Side-chain swaps in a minibinder against geranyltranstransferase

The target is geranyltranstransferase from Bacillota, possibly a single domain of it.

Target sequence: MDLNIYKDKIEQWVRNYFNNKPIENKFYIEPMTYSLKVGGKRIRPILMMITYNMYSKNMDSVLPFAAAMEMIHTYSLIHDDLPCMDDDDLRRGKPTNHKVYGEAIATLAGDGLLNEAMIIMFNECLDGDIKKISYRMYYL

Starting binder: DDEHEEFVDELDDPEARRLLRRLLRRIQDGASREEIAADIIELASVLAKSARAKRRHHGHHHHGRSRFADADFSLAIALVIAIAIIRMQ

Nothing here is measured: all structures and effects on binding are model predictions.

1. E6Y and H63L, with the starting binder as template. Glu6 rests against target Lys41; His63 has no stable partner. Flag on this pair: predicted affinity is about unchanged. Tyr6 keeps the Lys41 contact and adds a backbone hydrogen bond, while Leu63 stays unengaged, so the acid at position 6 seems dispensable. The template stands.

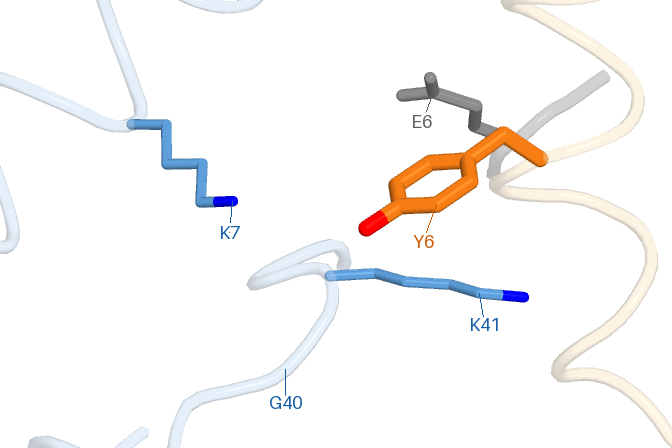
E6Y beside target Lys7, Gly40 and Lys41, with the old side chain gray, the new one orange and target residues blue. Only one of the repeated predictions is pictured each time, with dashes for its possible hydrogen bonds; the text counts only contacts that most of the models share.

2. F7L, L79D and R87Y. Phe7 touches target Leu3, Lys41, Ile43 and Ile46, Leu79 meets target Leu47, and Arg87 grazes target Lys132. With these swaps on the binder, predicted binding is down against the template. No reliable pose emerges. A charge facing hydrophobic Leu47 is a plausible cause, though L79D is not isolated.

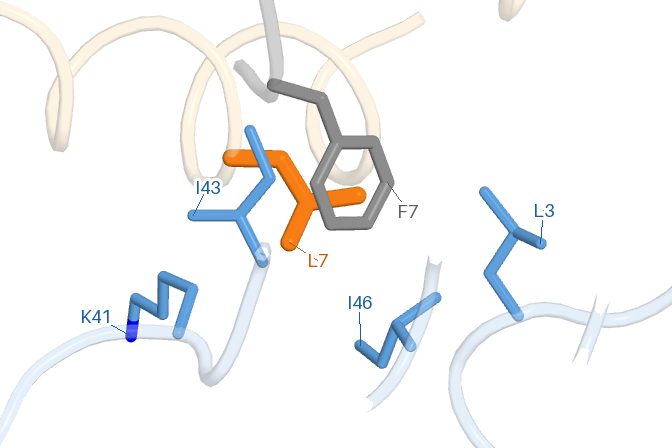
F7L with target Leu3, Lys41, Ile43 and Ile46.

3. E6P and I36V. Glu6 lies against target Lys41, and Ile36 against target Met54. The variant is predicted to engage the target less strongly than the template does. Its placement is uncertain. Proline may disturb the binder's first helix, and the shorter valine may cover Met54 less well.

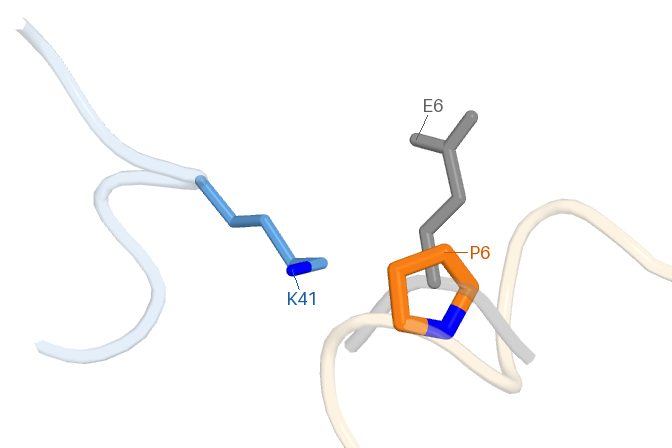
E6P near target Lys41.

4. R65V, I81M and I86G. Arg65 forms salt bridges with target Asp80 and Asp86, Ile81 touches target Met48, and Ile86 meets target Thr51, Tyr52 and Tyr55. Bearing these swaps, the binder is predicted to bind far more strongly. Val65 finds target Tyr75, and Met81 spans target Met48, Phe65 and Met69. Gly86 makes little contact, but binder Ile83 and Arg87 now reach target Tyr55. Flexible methionine and the room left by glycine may seat the fourth helix better. This variant becomes the template.

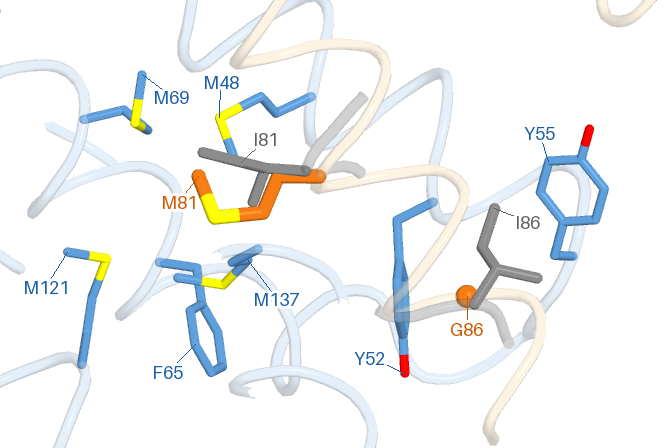
I81M and I86G among target Met48, Tyr52, Tyr55, Phe65 and Met69.

5. L23K, V65P and A78I. Leu23 brushes target Leu47, Val65 touches target Tyr75, and Ala78 sits against target Met48. Taken together, the swaps appear to disfavor predicted binding heavily. The model cannot place this variant with confidence. Isoleucine may crowd Met48, though the added charge or a stiffer loop could also be responsible.

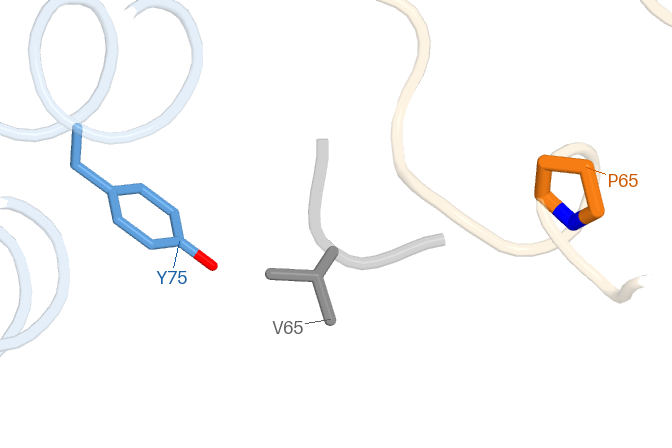
V65P near target Tyr75, with the variant laid onto the template's pose.

6. F7L and A84R. Phe7 contacts target Leu3, Lys41 and Ile43; Ala84 has no lasting contact. What the pair does is boost predicted binding. Leu7 keeps Lys41 and Ile43, and binder Glu10 and Leu11 join it at Ile43, although Glu10 loses its salt bridge to target Arg44. Arg84 finds no steady partner here. The smaller leucine may let the first helix settle closer, which suggests that the other swaps caused variant 2's loss. This variant becomes the template.

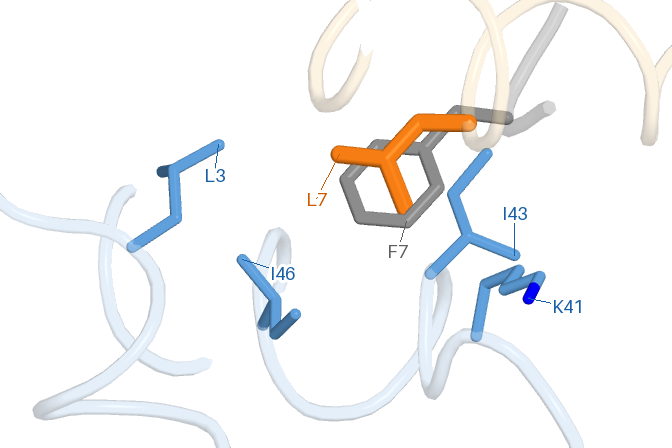
F7L beside target Leu3, Lys41, Ile43 and Ile46.

7. L20F, A37Y and A71L. Leu20 touches target Leu47, Ala37 skims target Tyr55, and the Ala71 backbone hydrogen-bonds to target Arg44. Flag on this trio: a predicted affinity loss. Phe20 keeps Leu47 and Tyr37 reaches target Met54, but Leu71 lacks the Arg44 bond, and binder Glu6 loses a salt bridge to target Lys41. The added bulk may displace these polar contacts.

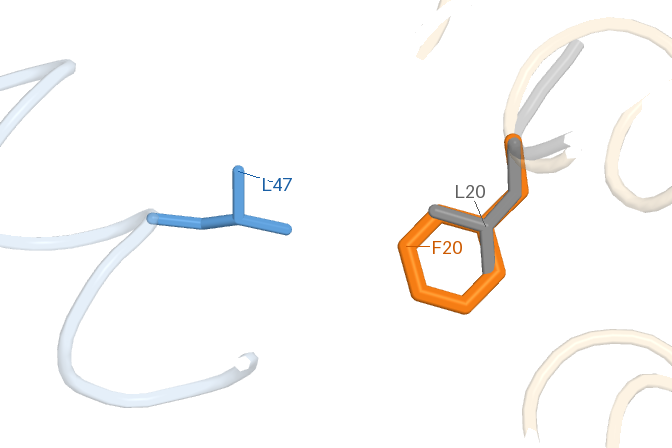
L20F against target Leu47, with the old binder laid onto the new pose.

8. V65T and F68H. Val65 here just grazes target Met85; Phe68 covers target Met69 and Ile72, with a backbone hydrogen bond to target His73. With these swaps on the binder, predicted binding is sharply down. Thr65 still grazes Met85, while His68 moves to target Ser76 and His79 and hydrogen-bonds to target Asp80. The new polar bonds probably do not repay the lost hydrophobic cover.

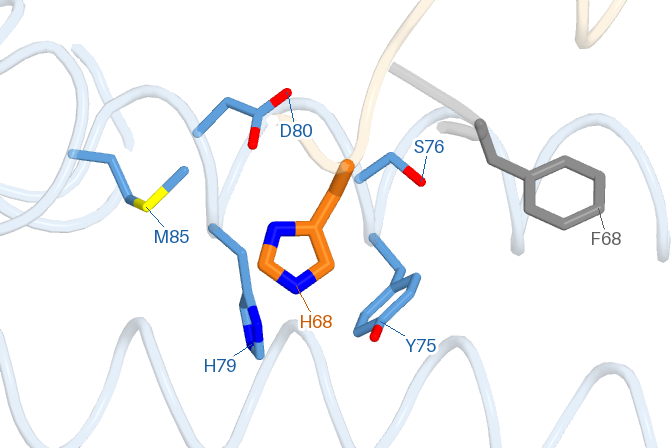
F68H with target Ser76, His79 and Asp80, the old binder laid onto the new pose.

9. E3Q and I85L. Glu3 touches target Leu3, close to the like charge of target Asp2; Ile85 contacts target Tyr52 and Phe65. The variant is predicted to engage the target more strongly than the template does. Gln3 keeps Leu3 and hydrogen-bonds to target Asn4, while Leu85 keeps both aromatics and adds target Arg136. Relieved repulsion and a better fit may each contribute. This variant becomes the template.

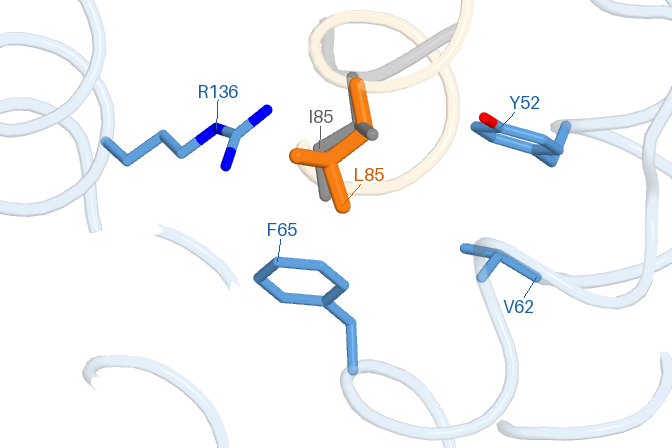
I85L among target Tyr52, Val62, Phe65 and Arg136.

10. E10I and I83L. Glu10 lies along target Lys41 and Ile43, now with a salt bridge to target Arg92; Ile83 touches target Thr51 and Tyr55. Bearing these swaps, the binder is predicted to bind far less strongly. Both new residues keep the packing, but the salt bridge goes and binder Leu11 leaves Ile43. Losing an acid among basic target residues is the likelier cost.

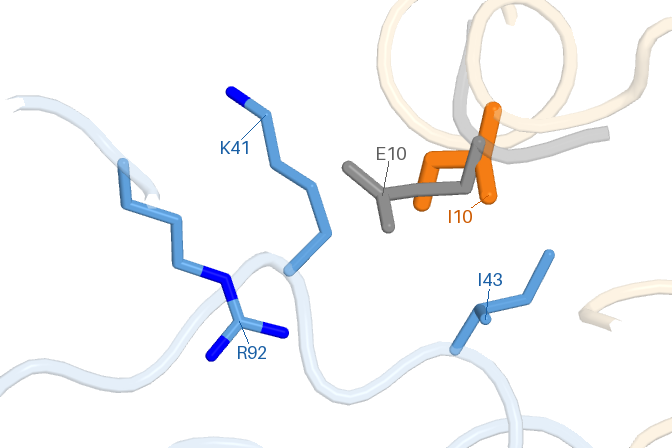
E10I with target Lys41, Ile43 and Arg92.

11. L24R and I77W. Leu24 lightly touches target Leu3 and Leu47, and Ile77 meets target Met69. Taken together, the swaps appear to disfavor predicted binding strongly. Arg24 has no stable partner. Trp77 reaches target Met69, Met121 and Met137, but the pose shifts and binder Glu6 and Leu7 leave target Lys41. The large ring may lever the binder out of position.

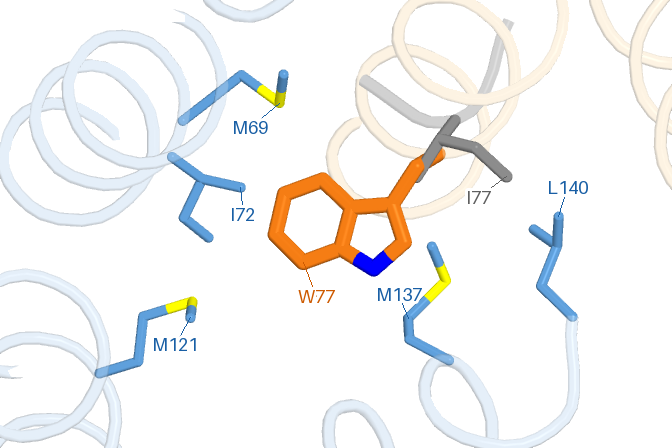
I77W among target Met69, Met121 and Met137.

12. L79R and R87L. Leu79 rests against target Leu47, and Arg87 against target Tyr55. What the pair does is reduce predicted binding steeply. No dependable pose results. As in variant 2, a charge at position 79 faces a hydrophobic partner, so either sign seems unwelcome, though losing Arg87 may matter in both.

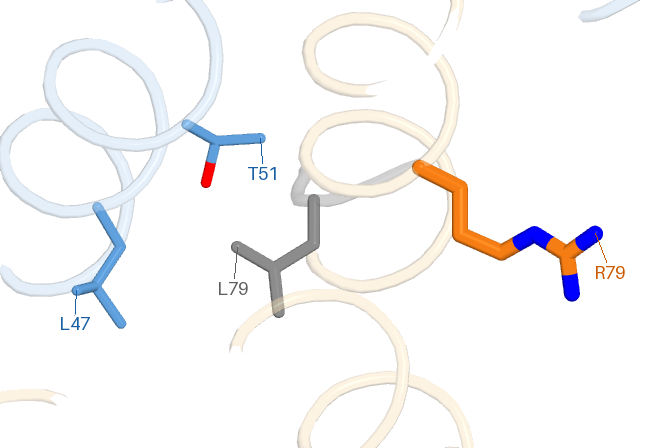
L79R near target Leu47 and Thr51, with the variant laid onto the template's pose.

13. I77F, L79F and L85Q. Ile77 touches target Met69, Leu79 target Leu47, and Leu85 target Tyr52, Phe65 and Arg136. Flag on this trio: a large predicted affinity loss. The binder's position is unresolved. The rings may overfill the contact face, and polar glutamine may suit the aromatic patch poorly.

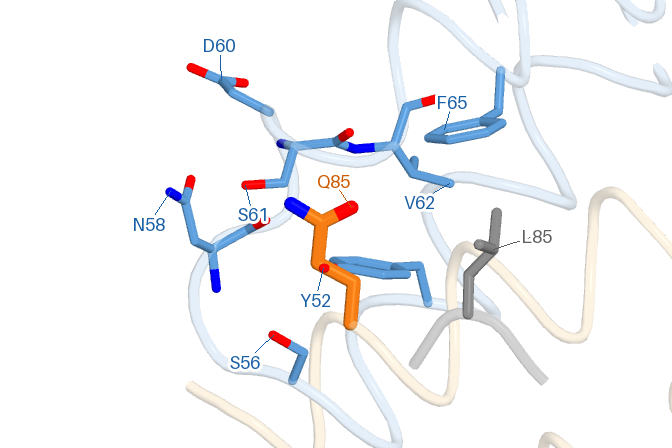
L85Q near target Tyr52, Val62 and Phe65, with the variant laid onto the template's pose.

14. A82G and R87E. Ala82 nestles against target Met48 and Thr51, and Arg87 lies along target Tyr55. With these swaps on the binder, predicted binding is far down. Gly82 hardly reaches its neighbors, whereas Glu87 still meets Tyr55. Removing the methyl probably leaves a gap and loosens the helix; the charge reversal may also count.

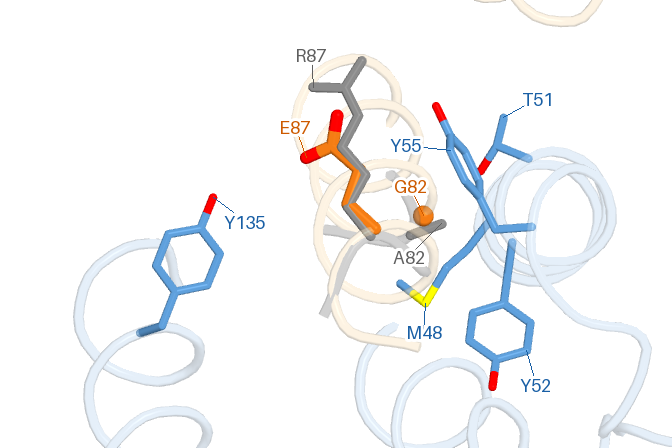
A82G and R87E with target Met48, Thr51, Tyr52 and Tyr55.

15. L75M, G86W and M88E. Leu75 contacts target Ile43, Arg44 and Leu47, Gly86 skims target Tyr52, Tyr55 and Ser56, and Met88 touches target Lys132 and Arg136. The variant is predicted to engage the target much less strongly than the template does. No trustworthy pose appears. Tryptophan may not fit where glycine sat, but the swaps cannot be separated.

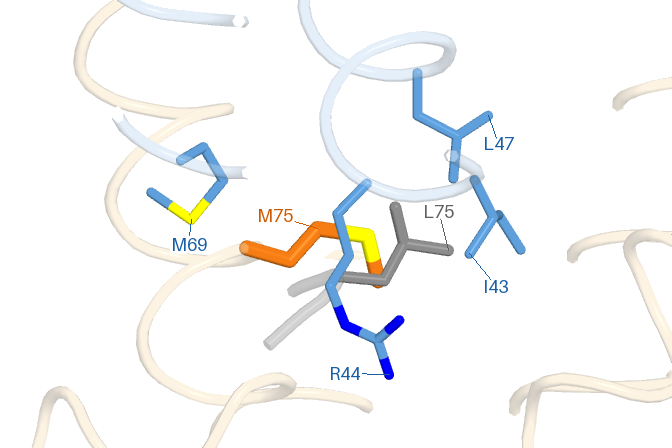
L75M with target Ile43, Arg44, Leu47 and Met69.

16. I36W and I83T. Ile36 touches target Met54, and Ile83 target Thr51 and Tyr55. Bearing these swaps, the binder is predicted to bind far less strongly. Trp36 adds target Ile50, but Thr83 loses Thr51, and binder Ile27 and Ile77 lose target Met1 and Met69. Extra bulk at one site and less hydrophobic surface at the other may unsettle the fit.

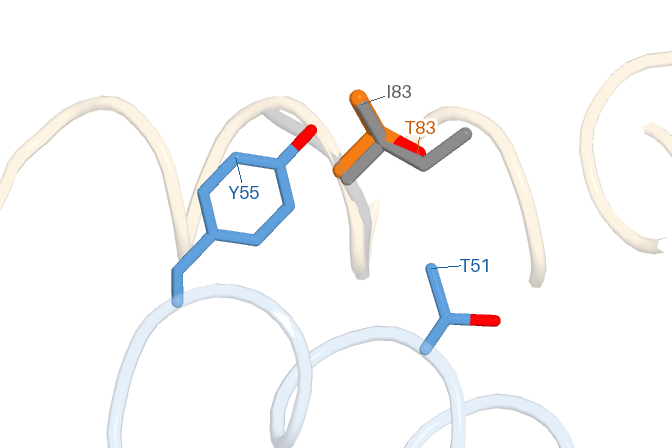
I83T beside target Thr51 and Tyr55.

17. I83L and R84A. Ile83 contacts target Thr51 and Tyr55; Arg84 by now rests on target Tyr139. Taken together, the swaps appear roughly neutral for predicted binding. Leu83 keeps only Thr51, and Ala84 has no steady contact. Both seem tolerated, which points to E10I as the main cost in variant 10. The template stands.

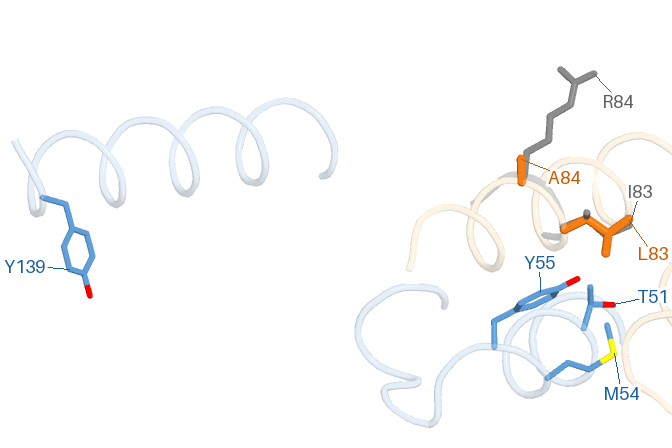
I83L and R84A with target Thr51, Tyr55 and Tyr139.

18. F68Y, L75V and I83Q. Phe68 covers target Met69 and Ile72, Leu75 meets target Ile43, Arg44 and Leu47, and Ile83 touches target Thr51 and Tyr55. What the trio does is cut predicted binding sharply. Tyr68 loses Met69, Val75 loses Leu47, and Gln83 loses Thr51. Shorter or more polar side chains probably thin the hydrophobic contact.

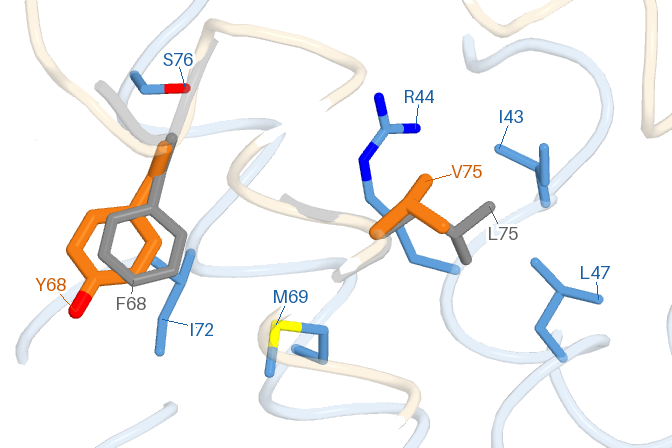
F68Y and L75V with target Ile43, Arg44, Leu47, Met69 and Ile72.

19. L75Q and L85F. Leu75 lies against target Ile43, Arg44 and Leu47, and Leu85 against target Tyr52, Phe65 and Arg136. Flag on this pair: a large predicted affinity loss. The pose shifts. Gln75 hydrogen-bonds to Arg44 but gives up Ile43 and Leu47, while Phe85 trades Phe65 for target Tyr135. Leucine's size and hydrophobicity seem to suit both sites better.

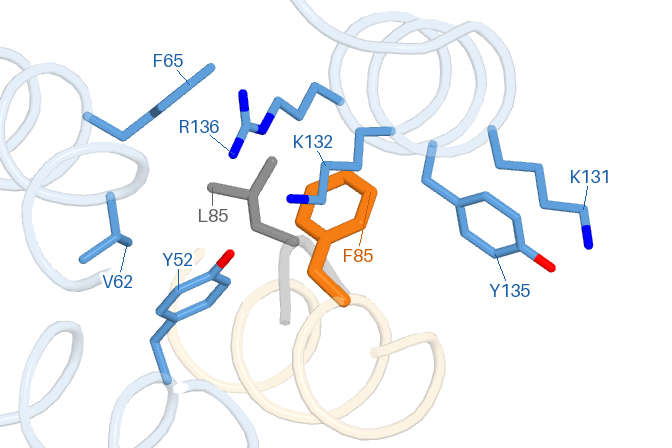
L85F among target Tyr52, Phe65, Tyr135 and Arg136.

The best design overall is variant 9, carrying E3Q, F7L, R65V, I81M, A84R, I85L and I86G. It is predicted to bind far better than the starting binder, with a confidently modelled interface.

Final binder: DDQHEELVDELDDPEARRLLRRLLRRIQDGASREEIAADIIELASVLAKSARAKRRHHGHHHHGVSRFADADFSLAIALVMAIRLGRMQ

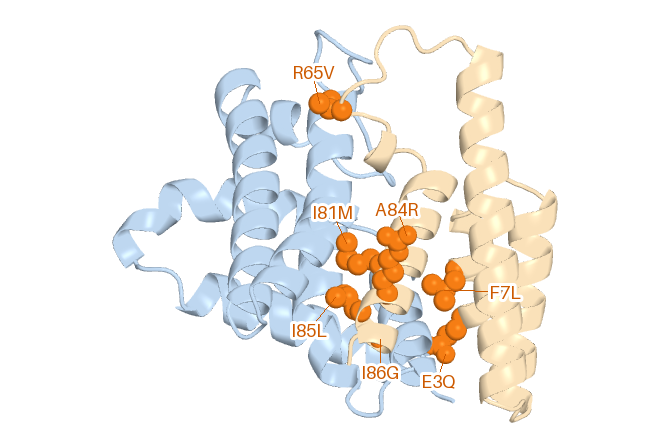
The final complex, with the target pale blue, the binder pale orange and side chains that differ from the start as orange spheres.

The predictions favor a closely fitted, mostly hydrophobic fourth helix, though swaps came in groups and each position's role is inferred. Binder Leu75 and Leu79 cover target Leu47, Ile77 meets target Met69, and small Ala78 and Ala82 sit against target Met48. Flexible Met81 and Leu85 share target Phe65, Ile83 (or leucine) meets target Thr51, and Gly86 leaves room near target Tyr52 and Tyr55. In the preceding loop, Phe68 covers target Met69 and Ile72.

Around the edges, the predictions favor neutral Gln3 near target Asp2, Leu7 at target Ile43, acidic Glu10 near target Arg92, and hydrogen bonds from binder Ala71 and Ser74 to target Arg44. They disfavor variants with charge at binder position 79, more polar residues at 68, 75, 83 or 85, aromatic bulk at 77 or 86, glycine at 82, or proline at 6 or 65.